# Changing a minibinder's interface with an oxidoreductase

The target is a bacterial deazaflavin-dependent oxidoreductase of the nitroreductase family.

Target sequence: MSERPPTLVRHRPRGLLRLAFKLPVYLYRGPLASLLAWRCVILLTTIGRKTGLPRRTAVSAMRLDDRFIVFAGFAGVRADWYRNLLAHPEVVVRAGNQCWRATARVVLDPAERRALMTQMAEYSRRCGPPLVVRPLLRLLHIFDYDAEIAFALAHAEELPVVELRPHSQIPCS

Starting binder sequence: HKEKLIKEMMKYLKEVLEDFQKKTGKNFSGFMEAFMEAFYQMLNDLSEEEVKEIYNYLKENPDEFIALFLYFYPFLN

Here is the predicted structure of the unmutated complex.
């Protein structure tokens, strides 16, 4: 199989959607961390490629055996966490109230990216906003989770897909 | 400056959620406290300009703040 790096480019979140991506970082504590992990949200700590400082990001993840599979579906290759882990692949993963050091591997085989995104689409049926809220978000033109999953599937071969493989359990900081 | 703006914003947004709670008859108080604290901490990490932009936007769009709240509400699933 020929390796082909992901190429998807999209705009970063703006306006209220930007807040929806930032806010989980601040909700991620105590029992709420466990609930967010149940809804497929992890905290990913990368090293800022320009600053050298830790950067925490809330991302959706599929847990597959002992790995976490994450997707840069909204910003594509422009996602800061994706670009940061390209430069520094040792990251910290928090899922609920468990934390690990992990090694990031960018999935370079487009067929493997498609297979993983197909699994994520099925896995994610419970992961988005509550079903009762989704029509409101669409009406306000804020966010359409189902459309985002469909977009990611349609572009699965170009989509950045990263495998996070834990190797050391650590205290959550 | 920024601290005063955040205090004013948090008071207003709390009223928005409390009014929503009255209208629906539902009790969100436990999660509402956690959500508002998280939102406060987030605003403290933003620039004064960003806070002003968010406040001006949410003053004109209180239903969108309610939507953001419900996005994370754990008991709707």
């Amino acid at each position: 199989m020929s390796e082909r790096p992901p190429t998807l480019v999209r705009h970063r979140p703006r306006g209220l959607l930007r807040l929806a991506f930032k806010l989980p970082v601040y909700l991620y504590r105590g029992p709420l961390a466990s609930l967010l992990a149940w809804r497929c949200v992890i905290l990913l700590t990368t090293i800022g490629r320009k600053t050298g400082l830790p950067r925490r990001t809330a991302v959706s993840a599929m847990r597959l055996d002992d790995r976490f599979i994450v997707f840069a579906g909204f910003a594509g290759v422009r996602a800061d966490w994706y670009r940061n882990l390209l430069a520094h692949p040792e990251v910290v993963v928090r899922a609920g109230n468990q934390c690990w050091r992990a090694t990031a591997r960018v999935v370079l085989d487009p067929a493997e990216r498609r297979a993983l995104m197909t699994q994520m689409a099925e896995y994610s049926r419970r992961c988005g906003p509550p079903l009762v809220v989704r029509p409101l978000l669409r009406l306000l033109h804020i966010f359409d989770y189902d459309a985002e999953i469909a977009f990611a599937l349609a572009h699965a071969e170009e989509l950045p897909v990263v495998e996070l493989r834990p190797h050391s359990q650590i205290p959550c900081s | 400056h920024k601290e005063k703006l955040i205090k004013e914003m948090m008071k207003y947004l709390k009223e928005v959620l409390e009014d929503f709670q009255k209208k629906t008859g539902k009790n969100f108080s436990g999660f509402m406290e956690a959500f508002m604290e998280a939102f406060y901490q987030m605003l403290n990490d933003l620039s004064e300009e960003e806070v002003k932009e968010i406040y001006n936007y949410l003053k004109e769009n209180p239903d969108e703040f309610i939507a953001l709240f419900l996005y994370f509400y754990p008991f709707l699933n």

Every structure and outcome here is a computed prediction, untested by experiment.

## 1. Ala38, Gln41 and Phe72

The binder receives methionine in place of Ala38, isoleucine in place of Gln41 and tryptophan in place of Phe72. The predicted outcome is a large decline in binding. Originally, Ala38 and Gln41 rest against target Tyr26, while Phe72 covers target Ala20, Leu23, Pro24 and Leu27. Larger side chains may crowd this helical surface, but the variant cannot be placed reliably, and no single change can be blamed. The starting design remains the incumbent.

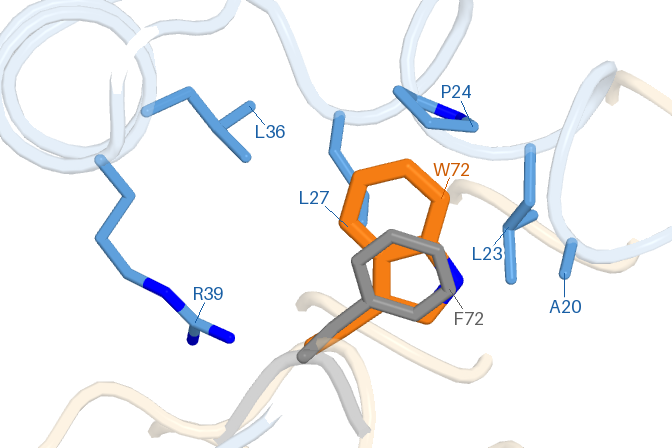
Tryptophan (orange) in place of Phe72 (gray), overlaid on the earlier pose, with target residues including Leu23, Pro24 and Leu27 in blue. These views use one predicted model apiece and draw its polar contacts as dashes; the text follows the consensus of the predictions, so the two can differ.

## 2. Glu50

Computed for lysine in place of Glu50: much weaker binding. The glutamate, on the binder's third helix, forms a salt bridge with target Arg18. Lysine puts a positive charge beside that arginine, probably turning attraction into repulsion. Glu50 stays.

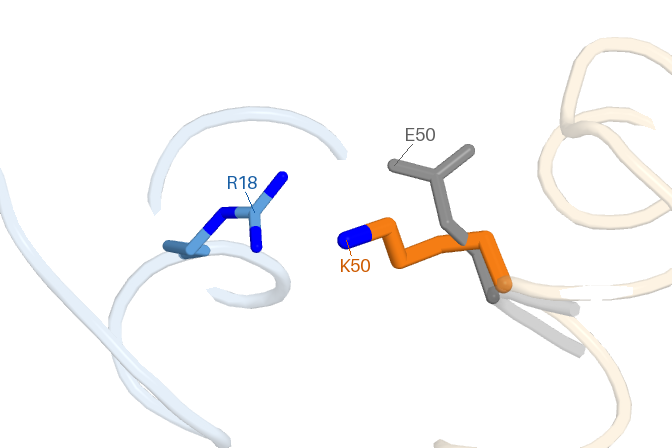
Lysine in place of Glu50, beside target Arg18.

## 3. Asp63

Consider proline in place of Asp63. It leaves predicted binding about the same. Both residues only graze target Leu140 from the fourth helix, so there may be little to gain or lose. The incumbent stands.

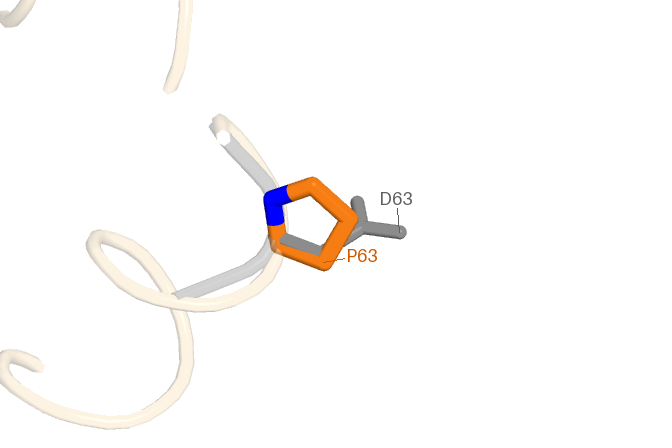
Proline in place of Asp63, with no target residue near enough to draw.

## 4. Phe31, Asp45 and Leu46

With tyrosine in place of Phe31, histidine in place of Asp45 and phenylalanine in place of Leu46, predicted affinity falls sharply. In the incumbent, Phe31 meets target Leu32, Asp45 hydrogen-bonds to target Tyr26, and the loop residue Leu46 lies against target Lys22. Disturbing that hydrogen bond could contribute, but no dependable pose emerges to show it. All three changes are dropped.

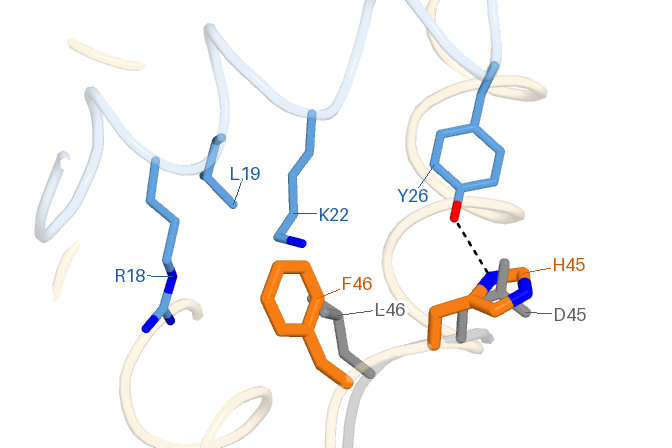
Phenylalanine in place of Leu46 and histidine in place of Asp45, near target Lys22 and Tyr26.

## 5. Pro74

The binder takes leucine in place of Pro74, and the modelled result is improved binding. Proline touches target Leu35, whereas leucine meets target Val133, and the pose shifts. Binder Phe75 gains contacts with target Arg39, Gly128 and Pro129, while binder Glu64 leaves target Ile142 and binder Leu76 leaves target Pro130.

Leucine offers a longer nonpolar side chain and the backbone NH that proline lacks, either of which may help seat the fourth helix. This variant becomes the incumbent.

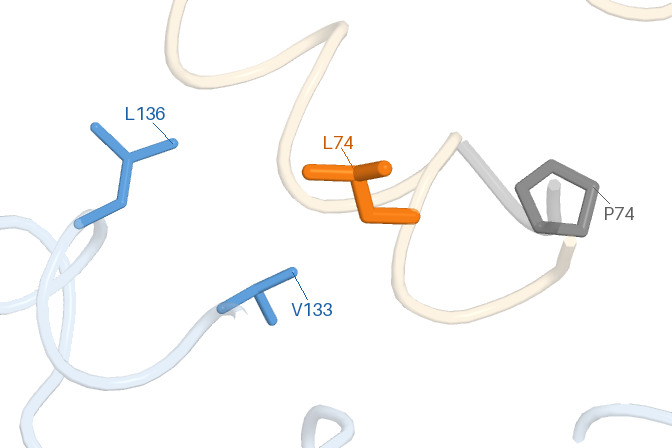
Leucine in place of Pro74, near target Val133 and Leu136, with the old binder overlaid on the new pose.

## 6. Met42

Phenylalanine in place of Met42 is computed to bind far more weakly. From the second helix, methionine reaches target Leu19, Lys22, Leu23 and Tyr26. The ring misses target Leu23, as binder Phe39 now does, and binder Ile54 loses target Leu19. A new backbone hydrogen bond from binder Phe75 to target Arg39 does not compensate. A flexible chain seems to fit here better than a rigid ring, and Met42 stays.

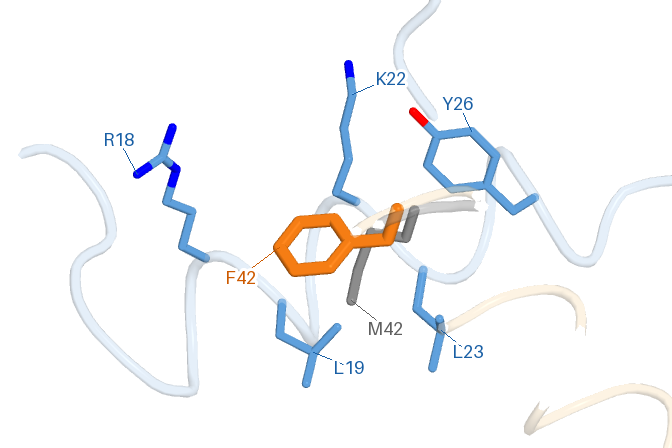
Phenylalanine in place of Met42, among target Leu19, Lys22, Leu23 and Tyr26.

## 7. Gln41, Met42 and Tyr71

Now take tyrosine in place of Gln41, with isoleucine in place of both Met42 and Tyr71. Together they badly hurt predicted binding. The incumbent's Gln41 and Met42 share target Tyr26, and its Tyr71 lies against target Pro129 and Leu137. Two parts of the interface change at once and the resulting pose is uncertain, so the cause is unresolved. Nothing is kept.

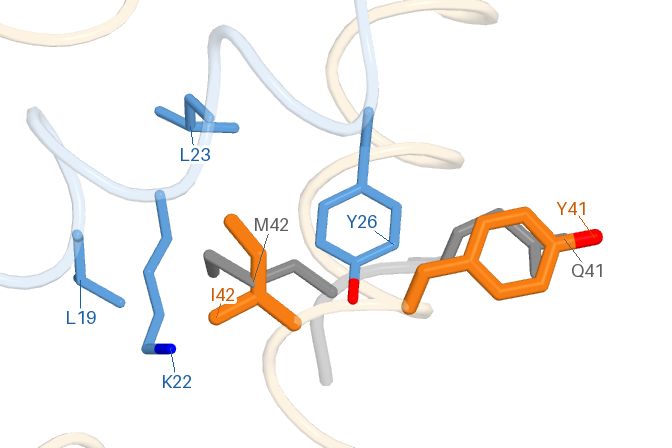
Isoleucine in place of Met42 and tyrosine in place of Gln41, near target Leu23 and Tyr26.

## 8. Ile54

For leucine in place of Ile54, predicted affinity declines. Both side chains touch target Leu19, but binder Phe39 loses that residue and binder Met42 loses target Lys22. Merely moving a side-chain branch appears to unsettle the neighboring packing. The incumbent is retained.

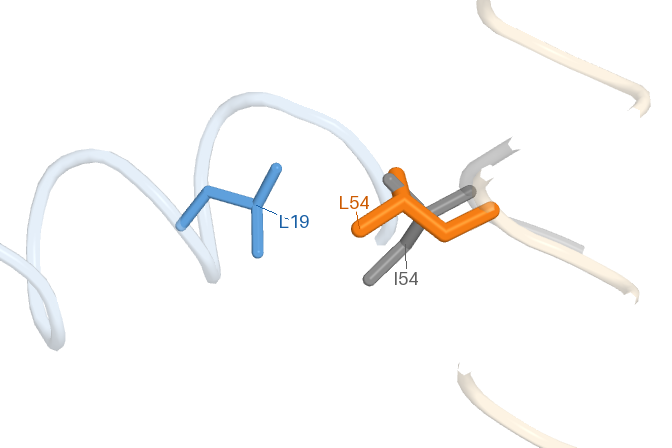
Leucine in place of Ile54, beside target Leu19.

## 9. Phe35, Asp45 and Phe75

The changes are alanine in place of Phe35, leucine in place of Asp45 and tryptophan in place of Phe75. The expected outcome is a steep loss of binding. Alanine removes the ring that meets target Leu23, and leucine's side chain cannot hydrogen-bond to target Tyr26. Tryptophan enlarges a residue already surrounded by target Leu36, Arg39, Val41, Gly128 and Pro129. Any of these could matter, and the variant has no trustworthy pose. It is set aside.

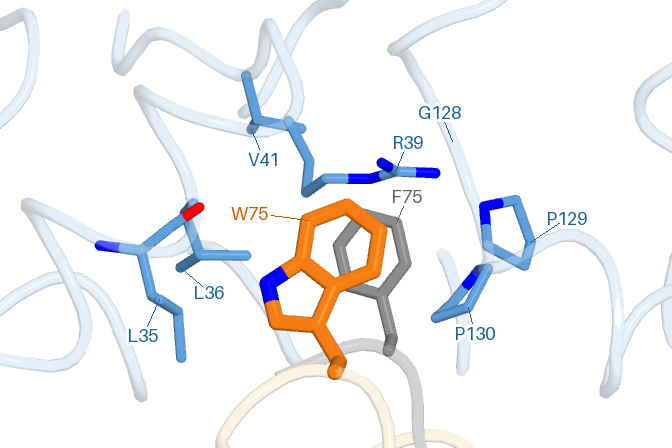
Tryptophan in place of Phe75, near target Leu36, Arg39, Val41 and Pro129.

## 10. Ala38

Computed for glycine in place of Ala38: weaker binding. Alanine's methyl group nestles against target Tyr26 and Leu27, which glycine only brushes, and binder Phe39 loses target Leu19. Lost packing and glycine's poor helix preference are both plausible causes. Ala38 stays.

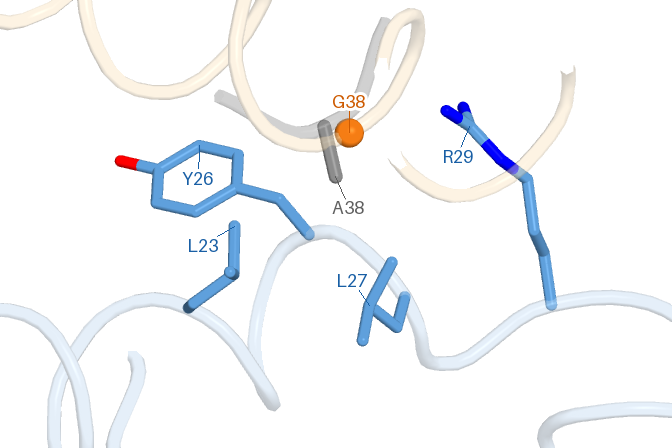
Glycine in place of Ala38, facing target Tyr26 and Leu27.

## 11. Leu46, Leu68 and Leu74

Consider aspartate in place of Leu46, tyrosine in place of Leu68 and valine in place of Leu74. Predicted binding hardly changes. Asp46 trades packing for salt bridges with target Arg18 and Lys22. Tyr68 adds target Leu23 and a hydrogen bond to the backbone of target Leu19, while Val74 keeps target Val133 and adds target Pro130.

The added contacts bring no clear gain, perhaps because polar groups must shed water to form them. The incumbent stands.

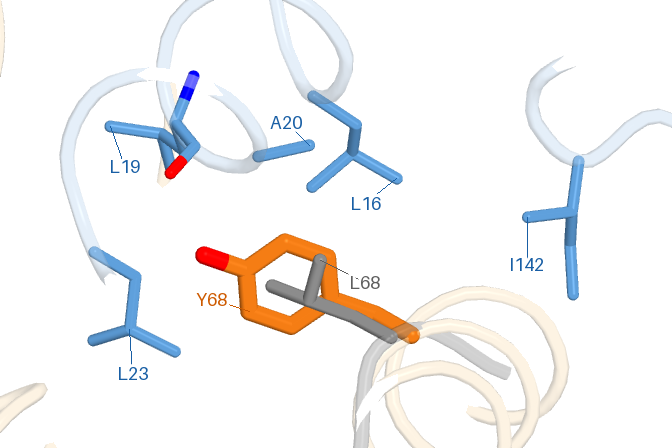
Tyrosine in place of Leu68, near target Leu16, Leu19, Ala20 and Leu23.

## 12. Ile54

With histidine in place of Ile54, modelled affinity improves. Histidine still rests on target Leu19. Binder Phe75 gains a backbone hydrogen bond to target Arg39, while binder Glu64 and Leu68 lose target Leu16 and Leu19, respectively. Isoleucine, leucine and histidine all reach the same partner, so the contacts do not readily explain their order. His54 is carried forward.

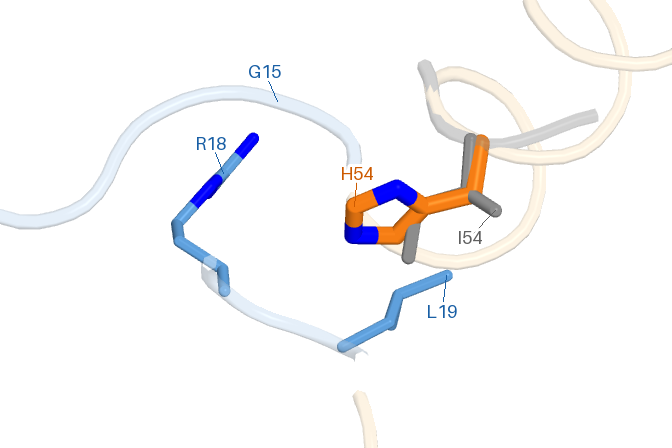
Histidine in place of Ile54, near target Gly15, Arg18 and Leu19.

## 13. Tyr71

The binder receives phenylalanine in place of Tyr71, with essentially no change in predicted binding. Without its hydroxyl, the ring keeps target Leu137 and exchanges target Pro129 for Ile142 and Phe143. Binder Ala67 loses target Leu140, and binder Phe75 loses its hydrogen bond to target Arg39. Gains and losses may cancel, and the change is not adopted.

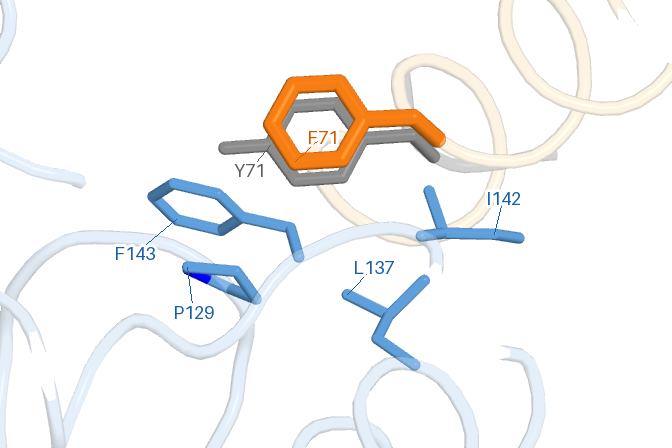
Phenylalanine in place of Tyr71, among target Pro129, Leu137, Ile142 and Phe143.

## 14. Gln41

Computed for methionine in place of Gln41: roughly unaltered binding. Either side chain lies against target Tyr26, suggesting that this contact does not need the amide. A salt bridge appears between binder Glu37 and target Arg29 without evident benefit. Gln41 stays.

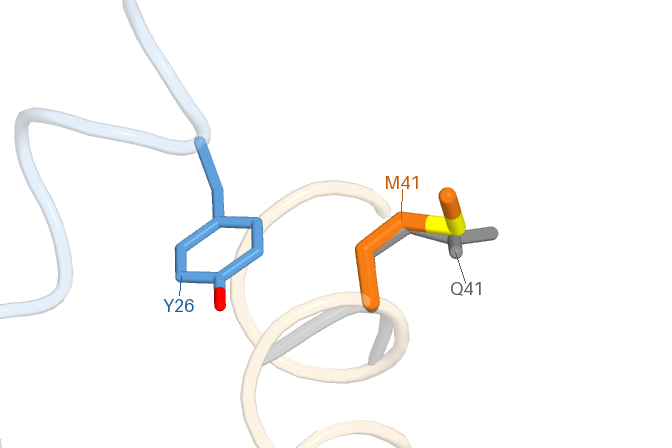
Methionine in place of Gln41, beside target Tyr26.

## 15. Phe65, Tyr71 and Asn77

Take tyrosine in place of Phe65, phenylalanine in place of Tyr71 and leucine in place of Asn77. Together they help predicted binding. Neither Phe65 nor Asn77 has a steady target partner, whereas Tyr65 meets target Leu16 and Leu19, and Leu77 skims target Pro130 and Val133. Phe71 contacts target Leu137, Ile142 and Phe143, with the same losses elsewhere as in variant 13.

Since Phe71 alone is neutral, Tyr65 is a plausible contributor, but no variant isolates it. All three changes are kept.

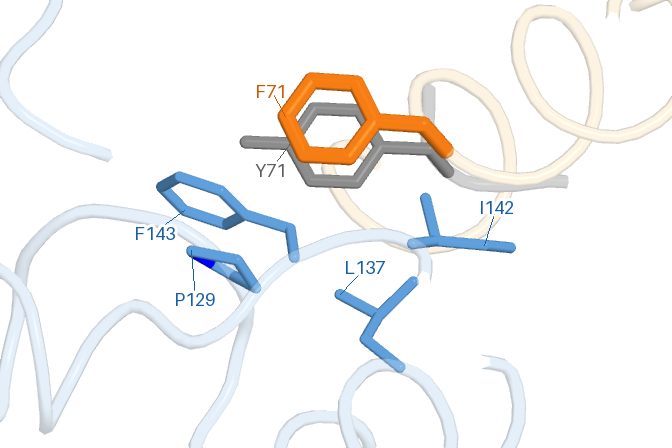
Phenylalanine in place of Tyr71, beside target Leu137, Ile142 and Phe143.

## What the target wants from a binder

Variant 15 is the best design overall, predicted to bind far better than the start. It carries His54, Tyr65, Phe71, Leu74 and Leu77.

Final binder sequence: HKEKLIKEMMKYLKEVLEDFQKKTGKNFSGFMEAFMEAFYQMLNDLSEEEVKEHYNYLKENPDEYIALFLFFYLFLL

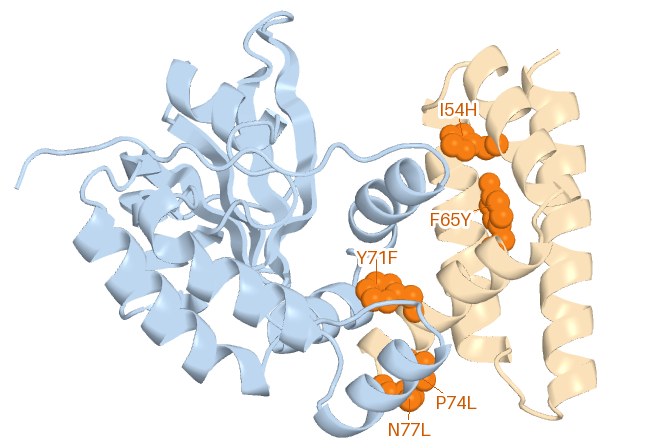
The final complex, with the target pale blue, the binder pale orange and side chains that differ from the start as orange spheres.

The predictions favor a largely nonpolar face against the target helix spanning Leu16 to Leu27. The binder supplies a small Ala38, a flexible Met42 and aromatic rings at 35, 39, 65 and 72, with histidine preferred at 54. On the fourth helix, Phe71 and Leu74 cover the patch around target Leu137, and Phe75 sits among target Leu36, Arg39 and Pro129.

Polar partners complete the modelled interface. Binder Asp45 hydrogen-bonds to target Tyr26, and a binder glutamate pairs with target Arg18: Glu50 initially, Glu53 in the final design.

The predictions disfavor a positive charge at binder position 50, phenylalanine at 42, glycine at 38 and leucine at 54, and they prefer leucine to proline at 74. Tryptophan at 72 or 75 and replacements for Asp45 deserve caution, though these fare poorly in combinations and are never tried alone.